Client: The target is a superoxide dismutase family protein from Noviherbaspirillum sp., and the binder is a small helical protein of 65 residues.
Target sequence: MKLLPVVISAALLAACQSSPTQSGGKQARAMLEPRSGSSVTGQADFAERGDKVLVSVKVSGLKPNAQHGFHVHEKGDCSAPDGMSTGGHFNPDGHPHSHAKKTPRHAGDMENLVADAKGVAVATFELDTIRVDNGKYGIVDRAVIVHTNPDDYTTQPTGNAGGRIACGLIRKI
Starting binder sequence: NQQIQQQHVQFPQDQLKQGKKLSDDDIVELESLAKYFKKKGDKNSLKLAKMMKKVIKQQKKMRQQ
Structures and outcomes alike are computed here, and nothing has been tested in the laboratory.

Client: Take the first variant, Leu16→Pro + Leu33→Phe + Tyr36→Trp, with one edit in helix 1 and two in helix 2. How does it do?

Consultant: It is much less likely to bind, by the model, so the start remains the best design so far. There, the binder's Leu16 rests against the target's Gln156, Leu33 against Gly94, and Tyr36 against Asp93 and Gly94, with a hydrogen bond to the backbone of Asp93. With all three edits, the model cannot settle on how the binder sits. Proline tends to disrupt helices, so Pro16 may be part of the trouble, but the three edits are not separated.

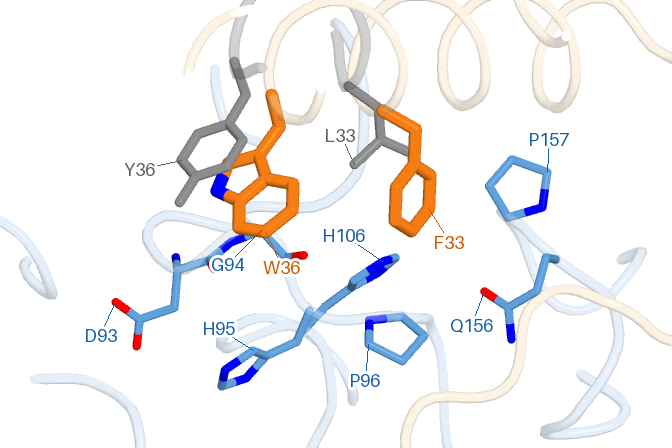
Leu33→Phe and Tyr36→Trp near the target's Asp93, Gly94, His95 and Pro96, with old side chains in gray, new ones in orange and target residues in blue. In every panel, a dashed line is a polar contact in that particular model; a bond that most other predictions lack is treated as absent in the text.

Client: Next is Gln15→Leu + Asp24→Trp + Asp25→Ser, around the end of helix 1 and the beginning of helix 2.

Consultant: The predicted effect is strongly negative, and the start stays in place. Its Gln15 lies on the target's Gln156 and hydrogen-bonds to that residue's backbone. Asp24 only grazes Met84, while Asp25 touches Thr158 and forms a salt bridge with Arg164. The variant has no dependable placement. Serine carries no charge and cannot keep that salt bridge, which probably hurts, though the other two edits may hurt as well.

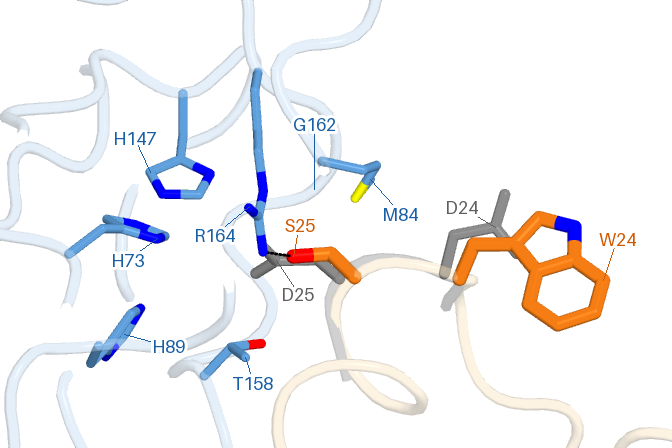
Asp24→Trp and Asp25→Ser near the target's Met84, Thr158 and Arg164.

Client: What about Gln10→Glu + Leu16→Met, both in helix 1?

Consultant: This one comes out behind in the prediction, though less severely, and neither edit is kept. Gln10 had only a faint contact with the target's Pro96, and Leu16 sat on Gln156. Neither Glu10 nor Met16 holds a steady contact. Nearby, the binder's Val9 loses His95, Pro12 loses Pro96 and Gln15 loses its packing against Gln156. A charged Glu10 has little to gain from a nonpolar proline, which may contribute.

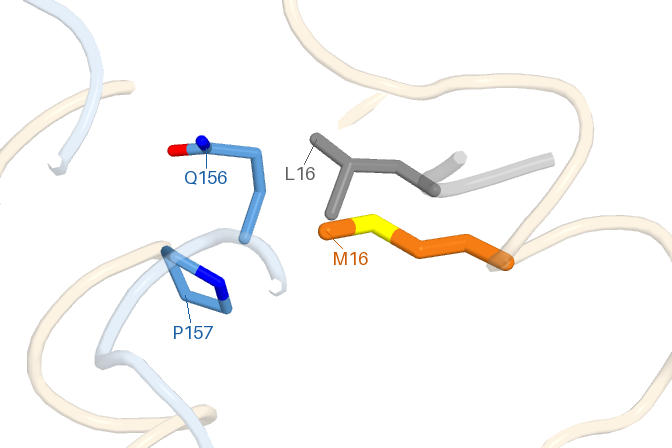
Leu16→Met near the target's Gln156 and Pro157.

Client: Then Phe11→Lys in helix 1, with Asp25→Thr + Val28→Leu in helix 2?

Consultant: Computed binding goes down sharply, so the start is retained. In it, Phe11 covers the target's Pro96, Val28 nestles against Met84 and Gly87, and Asp25 pairs with Arg164. None of these contacts can be relied on in the variant, whose pose is uncertain. Like serine before it, threonine has no charge to offer Arg164, a likely part of the loss. Lys11 and Leu28 cannot be judged separately.

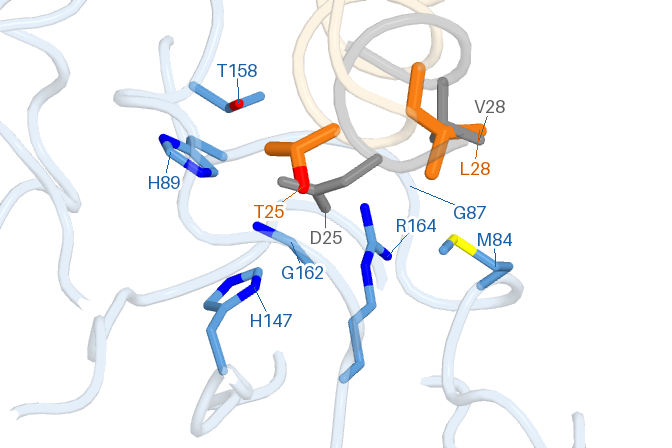
Asp25→Thr and Val28→Leu near the target's Met84, Gly87 and Arg164, with the variant laid onto the earlier design's pose.

Client: Leu16→Val + Asp24→Ser + Glu29→Arg?

Consultant: That is predicted to be very harmful, and all three edits are dropped. The residue with the most at stake is the binder's Glu29, in helix 2. It touches the target's Gly88, His89, Pro157 and Thr158, and hydrogen-bonds to the backbone of His89. Arginine reverses the charge there, which plausibly upsets this crowded spot. The model gives no trustworthy arrangement for the variant, so the shares of Val16 and Ser24 stay unknown.

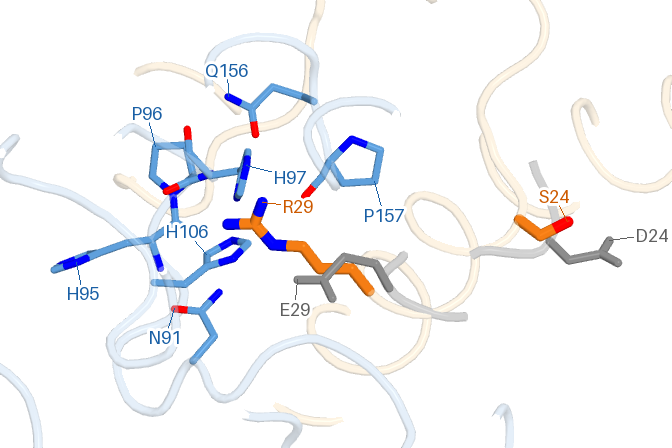
Glu29→Arg and Asp24→Ser near the target's His106, Gln156 and Pro157, with the variant laid onto the earlier design's pose.

Client: Here is a milder change at position 25: Leu16→Lys + Asp25→Glu + Leu33→Thr.

Consultant: Even so, the variant is much less likely to bind, by the model, and the start holds. Glu25 keeps the negative charge that faces the target's Arg164. The other two edits swap greasy leucines for polar side chains, at the places that met Gln156 and Gly94. Those swaps look like the likelier cause, but with no settled pose that is only an inference.

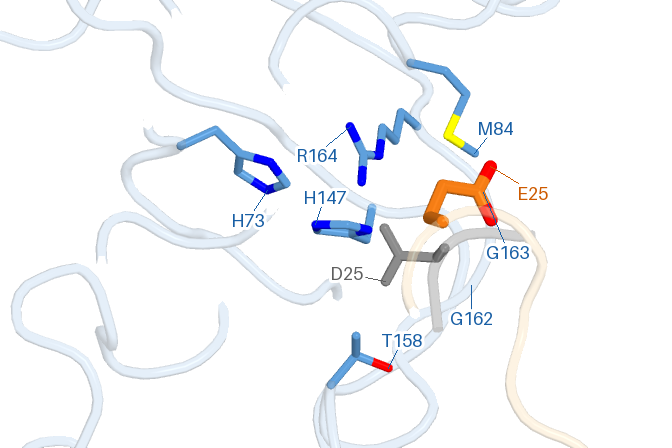
Asp25→Glu near the target's Met84, Thr158, Gly162 and Arg164, with the variant laid onto the earlier design's pose.

Client: And Phe11→Leu + Leu30→Phe, one greasy residue for another in each helix?

Consultant: Predicted to be harmless: the variant is about level with the start, which stays the best design so far. Leu11 leaves the target's Pro96 for Gln156, while Phe30 stays on Pro157 as Leu30 did. Around them, the binder's Ile4 reaches Pro104, and His8 gains Pro96 and a hydrogen bond to the backbone of Gly94. In exchange, Val9 loses His95, and Pro12 loses both Pro96 and Gln156. The gains and losses seem to offset each other.

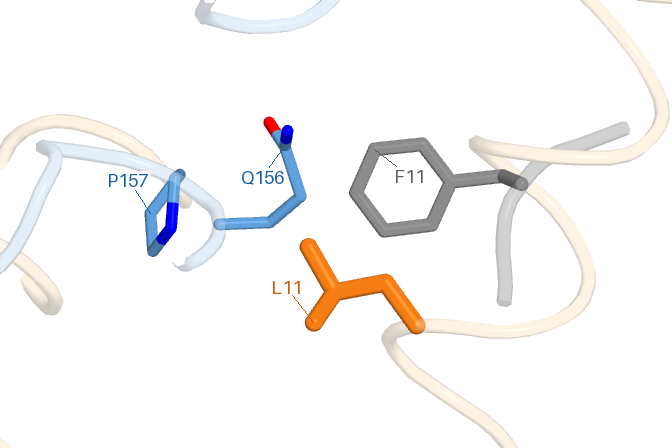
Phe11→Leu near the target's Gln156 and Pro157, with the old binder laid onto the new pose.

Client: Pro12→Leu + Tyr36→His?

Consultant: This variant comes out ahead in the prediction, and both edits are carried forward. That is not obvious from the edited residues. Leu12 has no steady contact where Pro12 met the target's Pro96 and Gln156. His36 still lies against Asp93 and Gly94 but lacks tyrosine's hydrogen bond to the Asp93 backbone. The binder's Gln5, however, now rests on Pro96 and hydrogen-bonds to the backbones of Gly94 and His95. Val9, Phe11 and Gln15 each give up a contact. The new polar contacts at Gln5 may outweigh these losses, but neither edit can claim the credit alone.

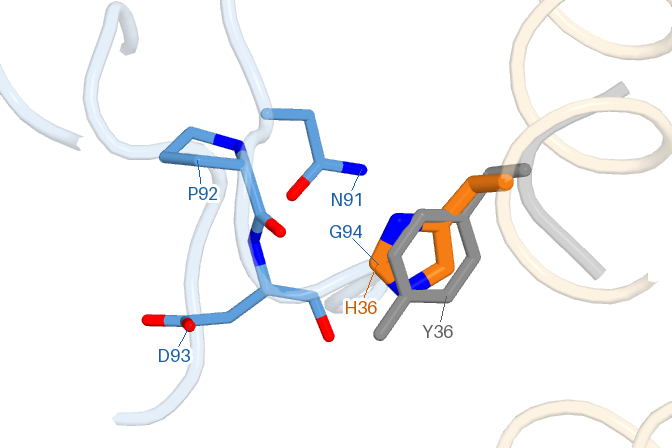
Tyr36→His near the target's Asn91, Pro92, Asp93 and Gly94.

Client: On that new best, Asn1→Tyr + Glu29→Arg?

Consultant: Computed binding falls steeply, so Asn1 and Glu29 stay. Asn1 makes only slight contact with the target's His95. Glu29 now reaches His106 as well as Gly88, His89, Pro157 and Thr158, and it keeps its hydrogen bond to the His89 backbone. This is the second failure with Arg29, each time alongside different partners. That strengthens the suspicion that a positive charge is unwelcome here, without proving it.

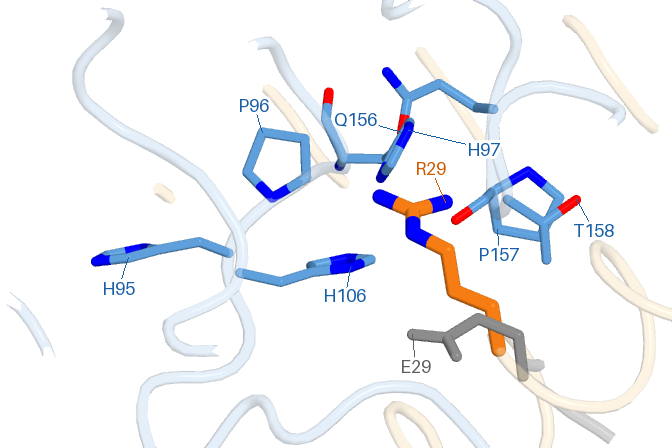
Glu29→Arg near the target's His106, Pro157 and Thr158, with the variant laid onto the earlier design's pose.

Client: Gln5→Arg + His8→Leu + Leu33→Ile?

Consultant: The predicted effect is strongly negative, and none of the three is adopted. In the best design so far, Gln5 holds the backbones of the target's Gly94 and His95, His8 sits on Pro96 and Gln156, and Leu33 leans on Gly94. The model loses confidence in the whole arrangement once they change. Isoleucine is as greasy as leucine and Arg5 is still polar, so simple chemistry names no clear culprit.

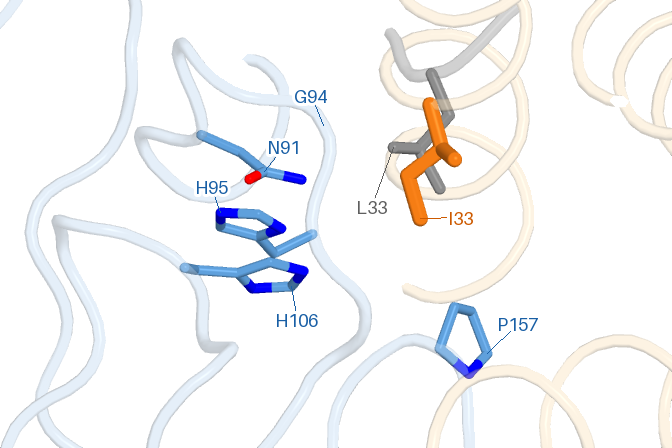
Leu33→Ile near the target's Asn91, Gly94, His95, His106 and Pro157.

Client: Lys20→Tyr in the loop, plus Lys40→Arg farther along helix 2?

Consultant: Less likely to bind, by the model, so both lysines remain. Lys20 has at most a passing contact with the target's Thr155, and Tyr20 has no steady one. Position 40 meets nothing on the target before or after. The contacts do not explain the drop.

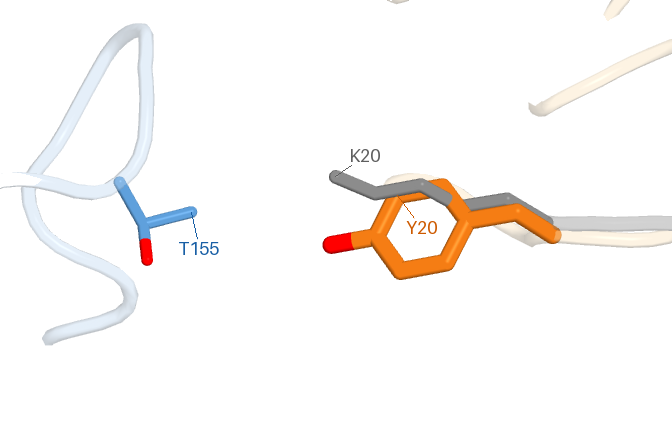
Lys20→Tyr near the target's Thr155.

Client: What if Glu29 is simply trimmed, as in Gln5→Met + Glu29→Ala?

Consultant: It is predicted to be very harmful, and the best design so far is unchanged. This time the new contacts can be read. Met5 still touches the target's His95 and Pro96 but loses the hydrogen bonds Gln5 made to the backbones of Gly94 and His95. Ala29 keeps only Pro157, giving up Gly88, His89, His106, Thr158 and the hydrogen bond to the His89 backbone. Alanine is small and uncharged, so it probably cannot replace what glutamate does, though Met5 may share the blame.

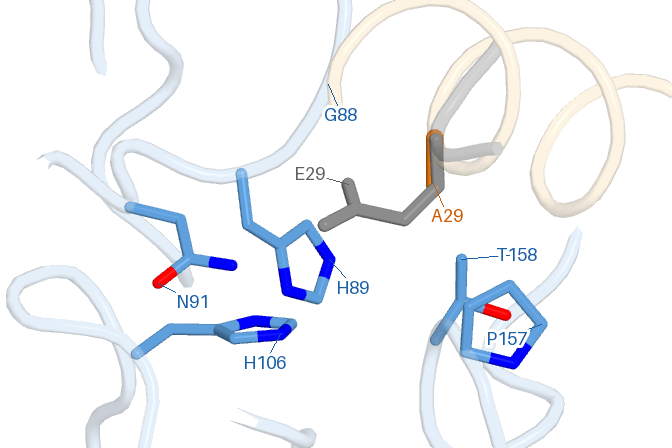
Glu29→Ala near the target's Gly88, His89, His106, Pro157 and Thr158.

Client: His8→Val + Asp26→Ser?

Consultant: The variant comes out behind, and His8 and Asp26 are kept. Val8 still meets the target's Gln156 but no longer Pro96. Ser26 stays against Pro157 yet loses the hydrogen bond that Asp26 makes to Thr158. The binder's Leu30 also slips off Pro157. The missing hydrogen bond is a reasonable suspect, with Val8 as a possible accomplice.

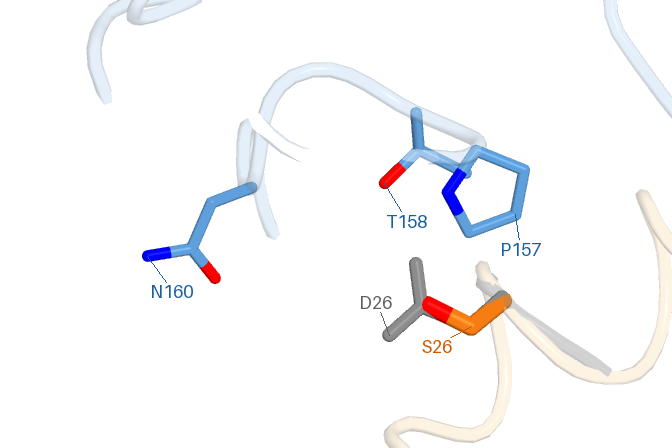
Asp26→Ser near the target's Pro157, Thr158 and Asn160.

Client: Asp26→Asn + Phe37→Gln, then, both in helix 2?

Consultant: Computed binding goes down by a large margin, and neither edit is carried on. Asp26 rests on the target's Pro157 and bonds to Thr158, while Phe37 lies against Gly94. Asparagine is close to aspartate in size but has no charge, and glutamine gives up the aromatic ring. Either change could matter, and the model's uncertain pose does not say which.

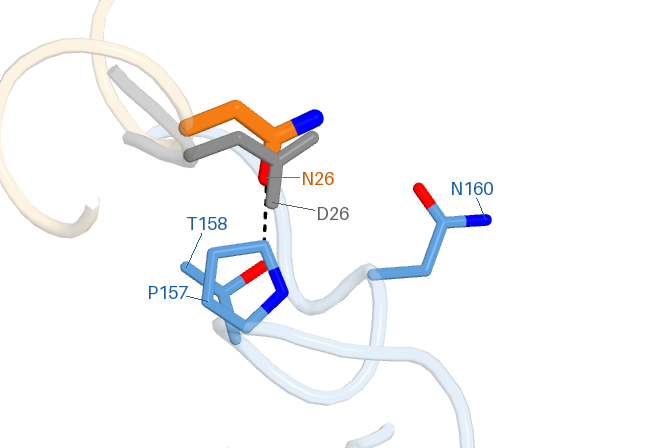
Asp26→Asn near the target's Pro157, Thr158 and Asn160.

Client: Asp26→Glu keeps the charge. Paired with His36→Phe, how does it fare?

Consultant: Still harmful in the prediction, so Asp26 and His36 stay. Glu26 touches the target's Pro157 but has lost the hydrogen bond to Thr158, perhaps because its side chain is longer. Phe36 keeps Asp93 and Gly94 and even adds Pro92. Elsewhere the binder's Gln5 loses its packing on Pro96, Asp25 loses Thr158 and Leu30 loses Pro157. One extra contact at position 36 does not make up for all that.

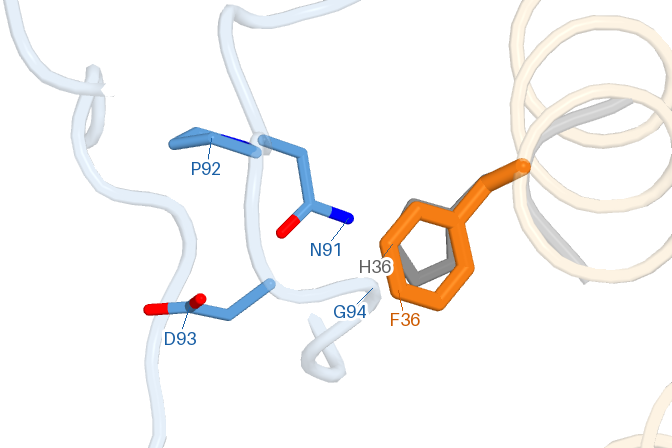
His36→Phe near the target's Asn91, Pro92, Asp93 and Gly94.

Client: Lys20→Glu + Leu30→Ala + Leu33→Glu?

Consultant: Much less likely to bind, by the model; the best design so far stands. Leu30 sits on the target's Pro157 and Leu33 on Gly94, and both are greasy side chains in helix 2. Ala30 is smaller and Glu33 is charged, so lost greasy contact is a plausible reason. No stable placement emerges to test it, and Glu20 changes the loop's charge at the same time.

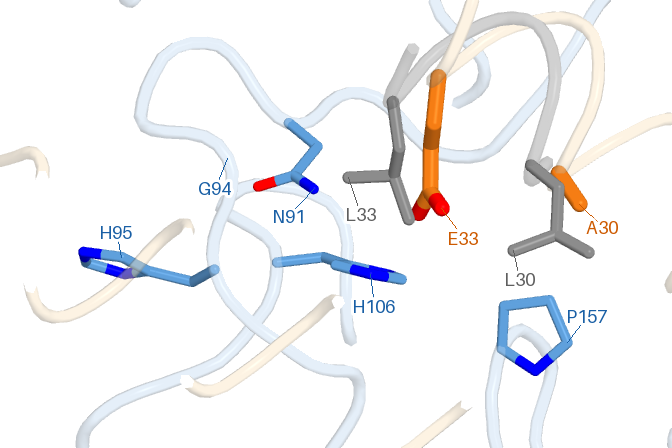
Leu33→Glu and Leu30→Ala near the target's Gly94, His95, His106 and Pro157.

Client: Glu29→Tyr + Ser32→Asn?

Consultant: The predicted effect is strongly negative, and both original residues are kept. Ser32 hydrogen-bonds to the target's Glu74, one turn of helix along from Glu29 and its cluster of contacts. Tyrosine is bulkier than glutamate and lacks its charge, which may be why position 29 refuses it. Asn32 is polar like serine but larger, and its own effect is hidden by the pairing.

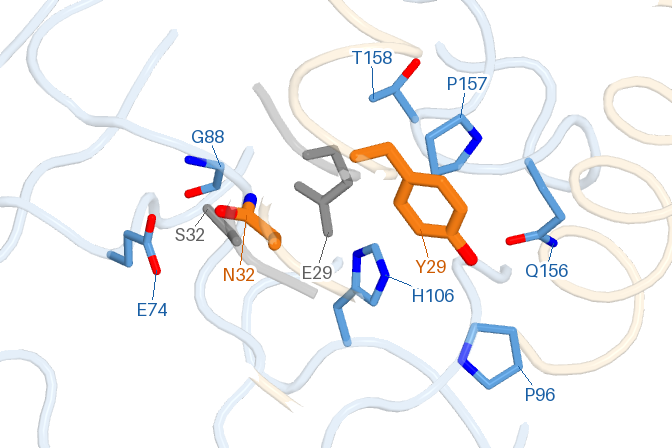
Glu29→Tyr and Ser32→Asn near the target's Glu74, Gly88, His106 and Thr158, with the variant laid onto the earlier design's pose.

Client: Asn1→Gln + Asp25→Glu + Phe37→Tyr?

Consultant: This is predicted to be helpful, and all three edits join the best design so far. Gln1 now rests on the target's His95, which Asn1 only brushed. Glu25 keeps the salt bridge with Arg164 and exchanges Thr158 for Met84 and Gly162. Tyr37 still lies on Gly94 and adds a hydrogen bond to its backbone, which phenylalanine's nonpolar ring could not make. Each edit gains something, so the credit is shared. Glu25 failed earlier only in the company of Lys16 and Thr33.

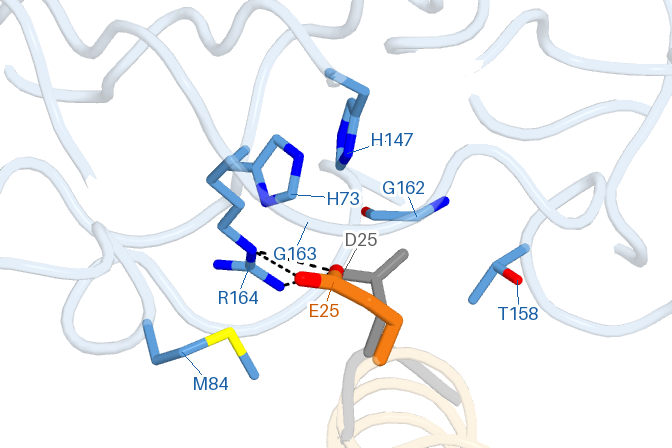
Asp25→Glu near the target's Met84, Thr158, Gly162 and Arg164.

Client: And Gln15→Lys + Leu30→Met on top of that?

Consultant: Computed binding goes up again, and both edits are kept. The edited residues do not show why: Lys15, like Gln15 before it, has no steady contact, and Met30 meets the target's Pro157 more lightly than Leu30 did. The changes lie elsewhere in helix 1. The binder's Ile4 now touches His95 and Pro104, and His8 hydrogen-bonds to the backbone of Gly94, while Gln5 loses Pro96 and both its hydrogen bonds. So the contacts shift more than they grow, and the gain is not fully explained.

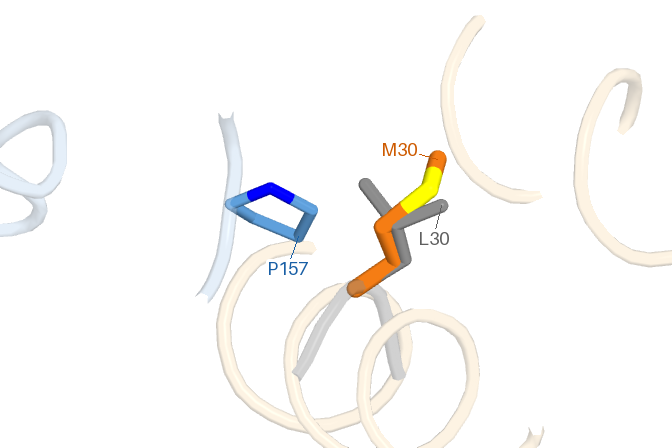
Leu30→Met near the target's Pro157.

Client: Which design is the overall best, and how does it differ from the start?

Consultant: It is this last variant, predicted to be far more likely to bind than the start. It carries Asn1→Gln, Pro12→Leu, Gln15→Lys, Asp25→Glu, Leu30→Met, Tyr36→His and Phe37→Tyr.
Final binder sequence: QQQIQQQHVQFLQDKLKQGKKLSDEDIVEMESLAKHYKKKGDKNSLKLAKMMKKVIKQQKKMRQQ

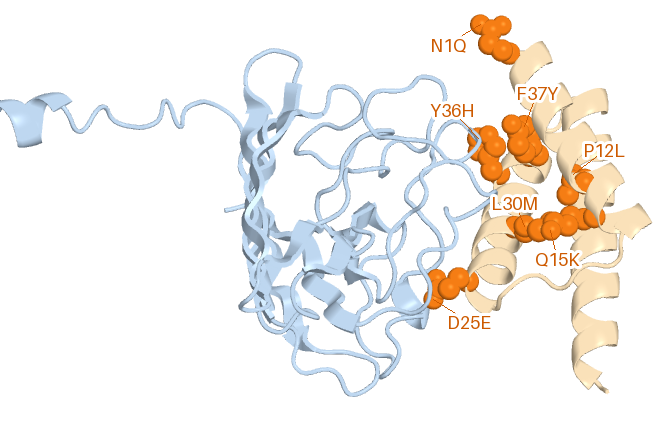
The whole final complex, with the target in pale blue, the binder in pale orange and the side chains that differ from the start as orange spheres.

Client: So what does this target want from a binder?

Consultant: The predictions favor a second helix that does most of the work. Position 29 wants glutamate, beside the target's Gly88, His89, His106, Pro157 and Thr158; arginine, alanine and tyrosine all fall far behind, though always with other edits. Position 26 favors aspartate, bonded to Thr158, over serine, asparagine or glutamate, with the same caveat. Position 25 wants a negative charge for Arg164, and glutamate serves in the final design.

Client: And the rest of that helix?

Consultant: Keep Leu33 against Gly94, since phenylalanine, threonine, isoleucine and glutamate all appear in failed variants. Val28 and Ser32 are best left alone, on thinner evidence. At 36, histidine is favored, and in the final design it bonds to the Pro92 backbone; at 37, tyrosine suits Gly94. Position 30 is more tolerant, as phenylalanine is harmless and methionine sits in the best design. Lys35 lies near the target's Lys75, a like-charge pairing that remains untested.

Client: And helix 1?

Consultant: It wants a mix of greasy and polar side chains along the target's Gly94 to Pro96, Pro104 and Gln156, and its contacts shift from design to design. Ile4, His8 and Phe11 hold it in the final model. Leu16 is worth keeping, because every variant that replaces it does worse, even though its own contact is modest. Above all, avoid removing or reversing the negative charges at 25, 26 and 29, and avoid polar replacements at Leu33. Because most edits came in groups, these are leanings of the model, best checked one edit at a time.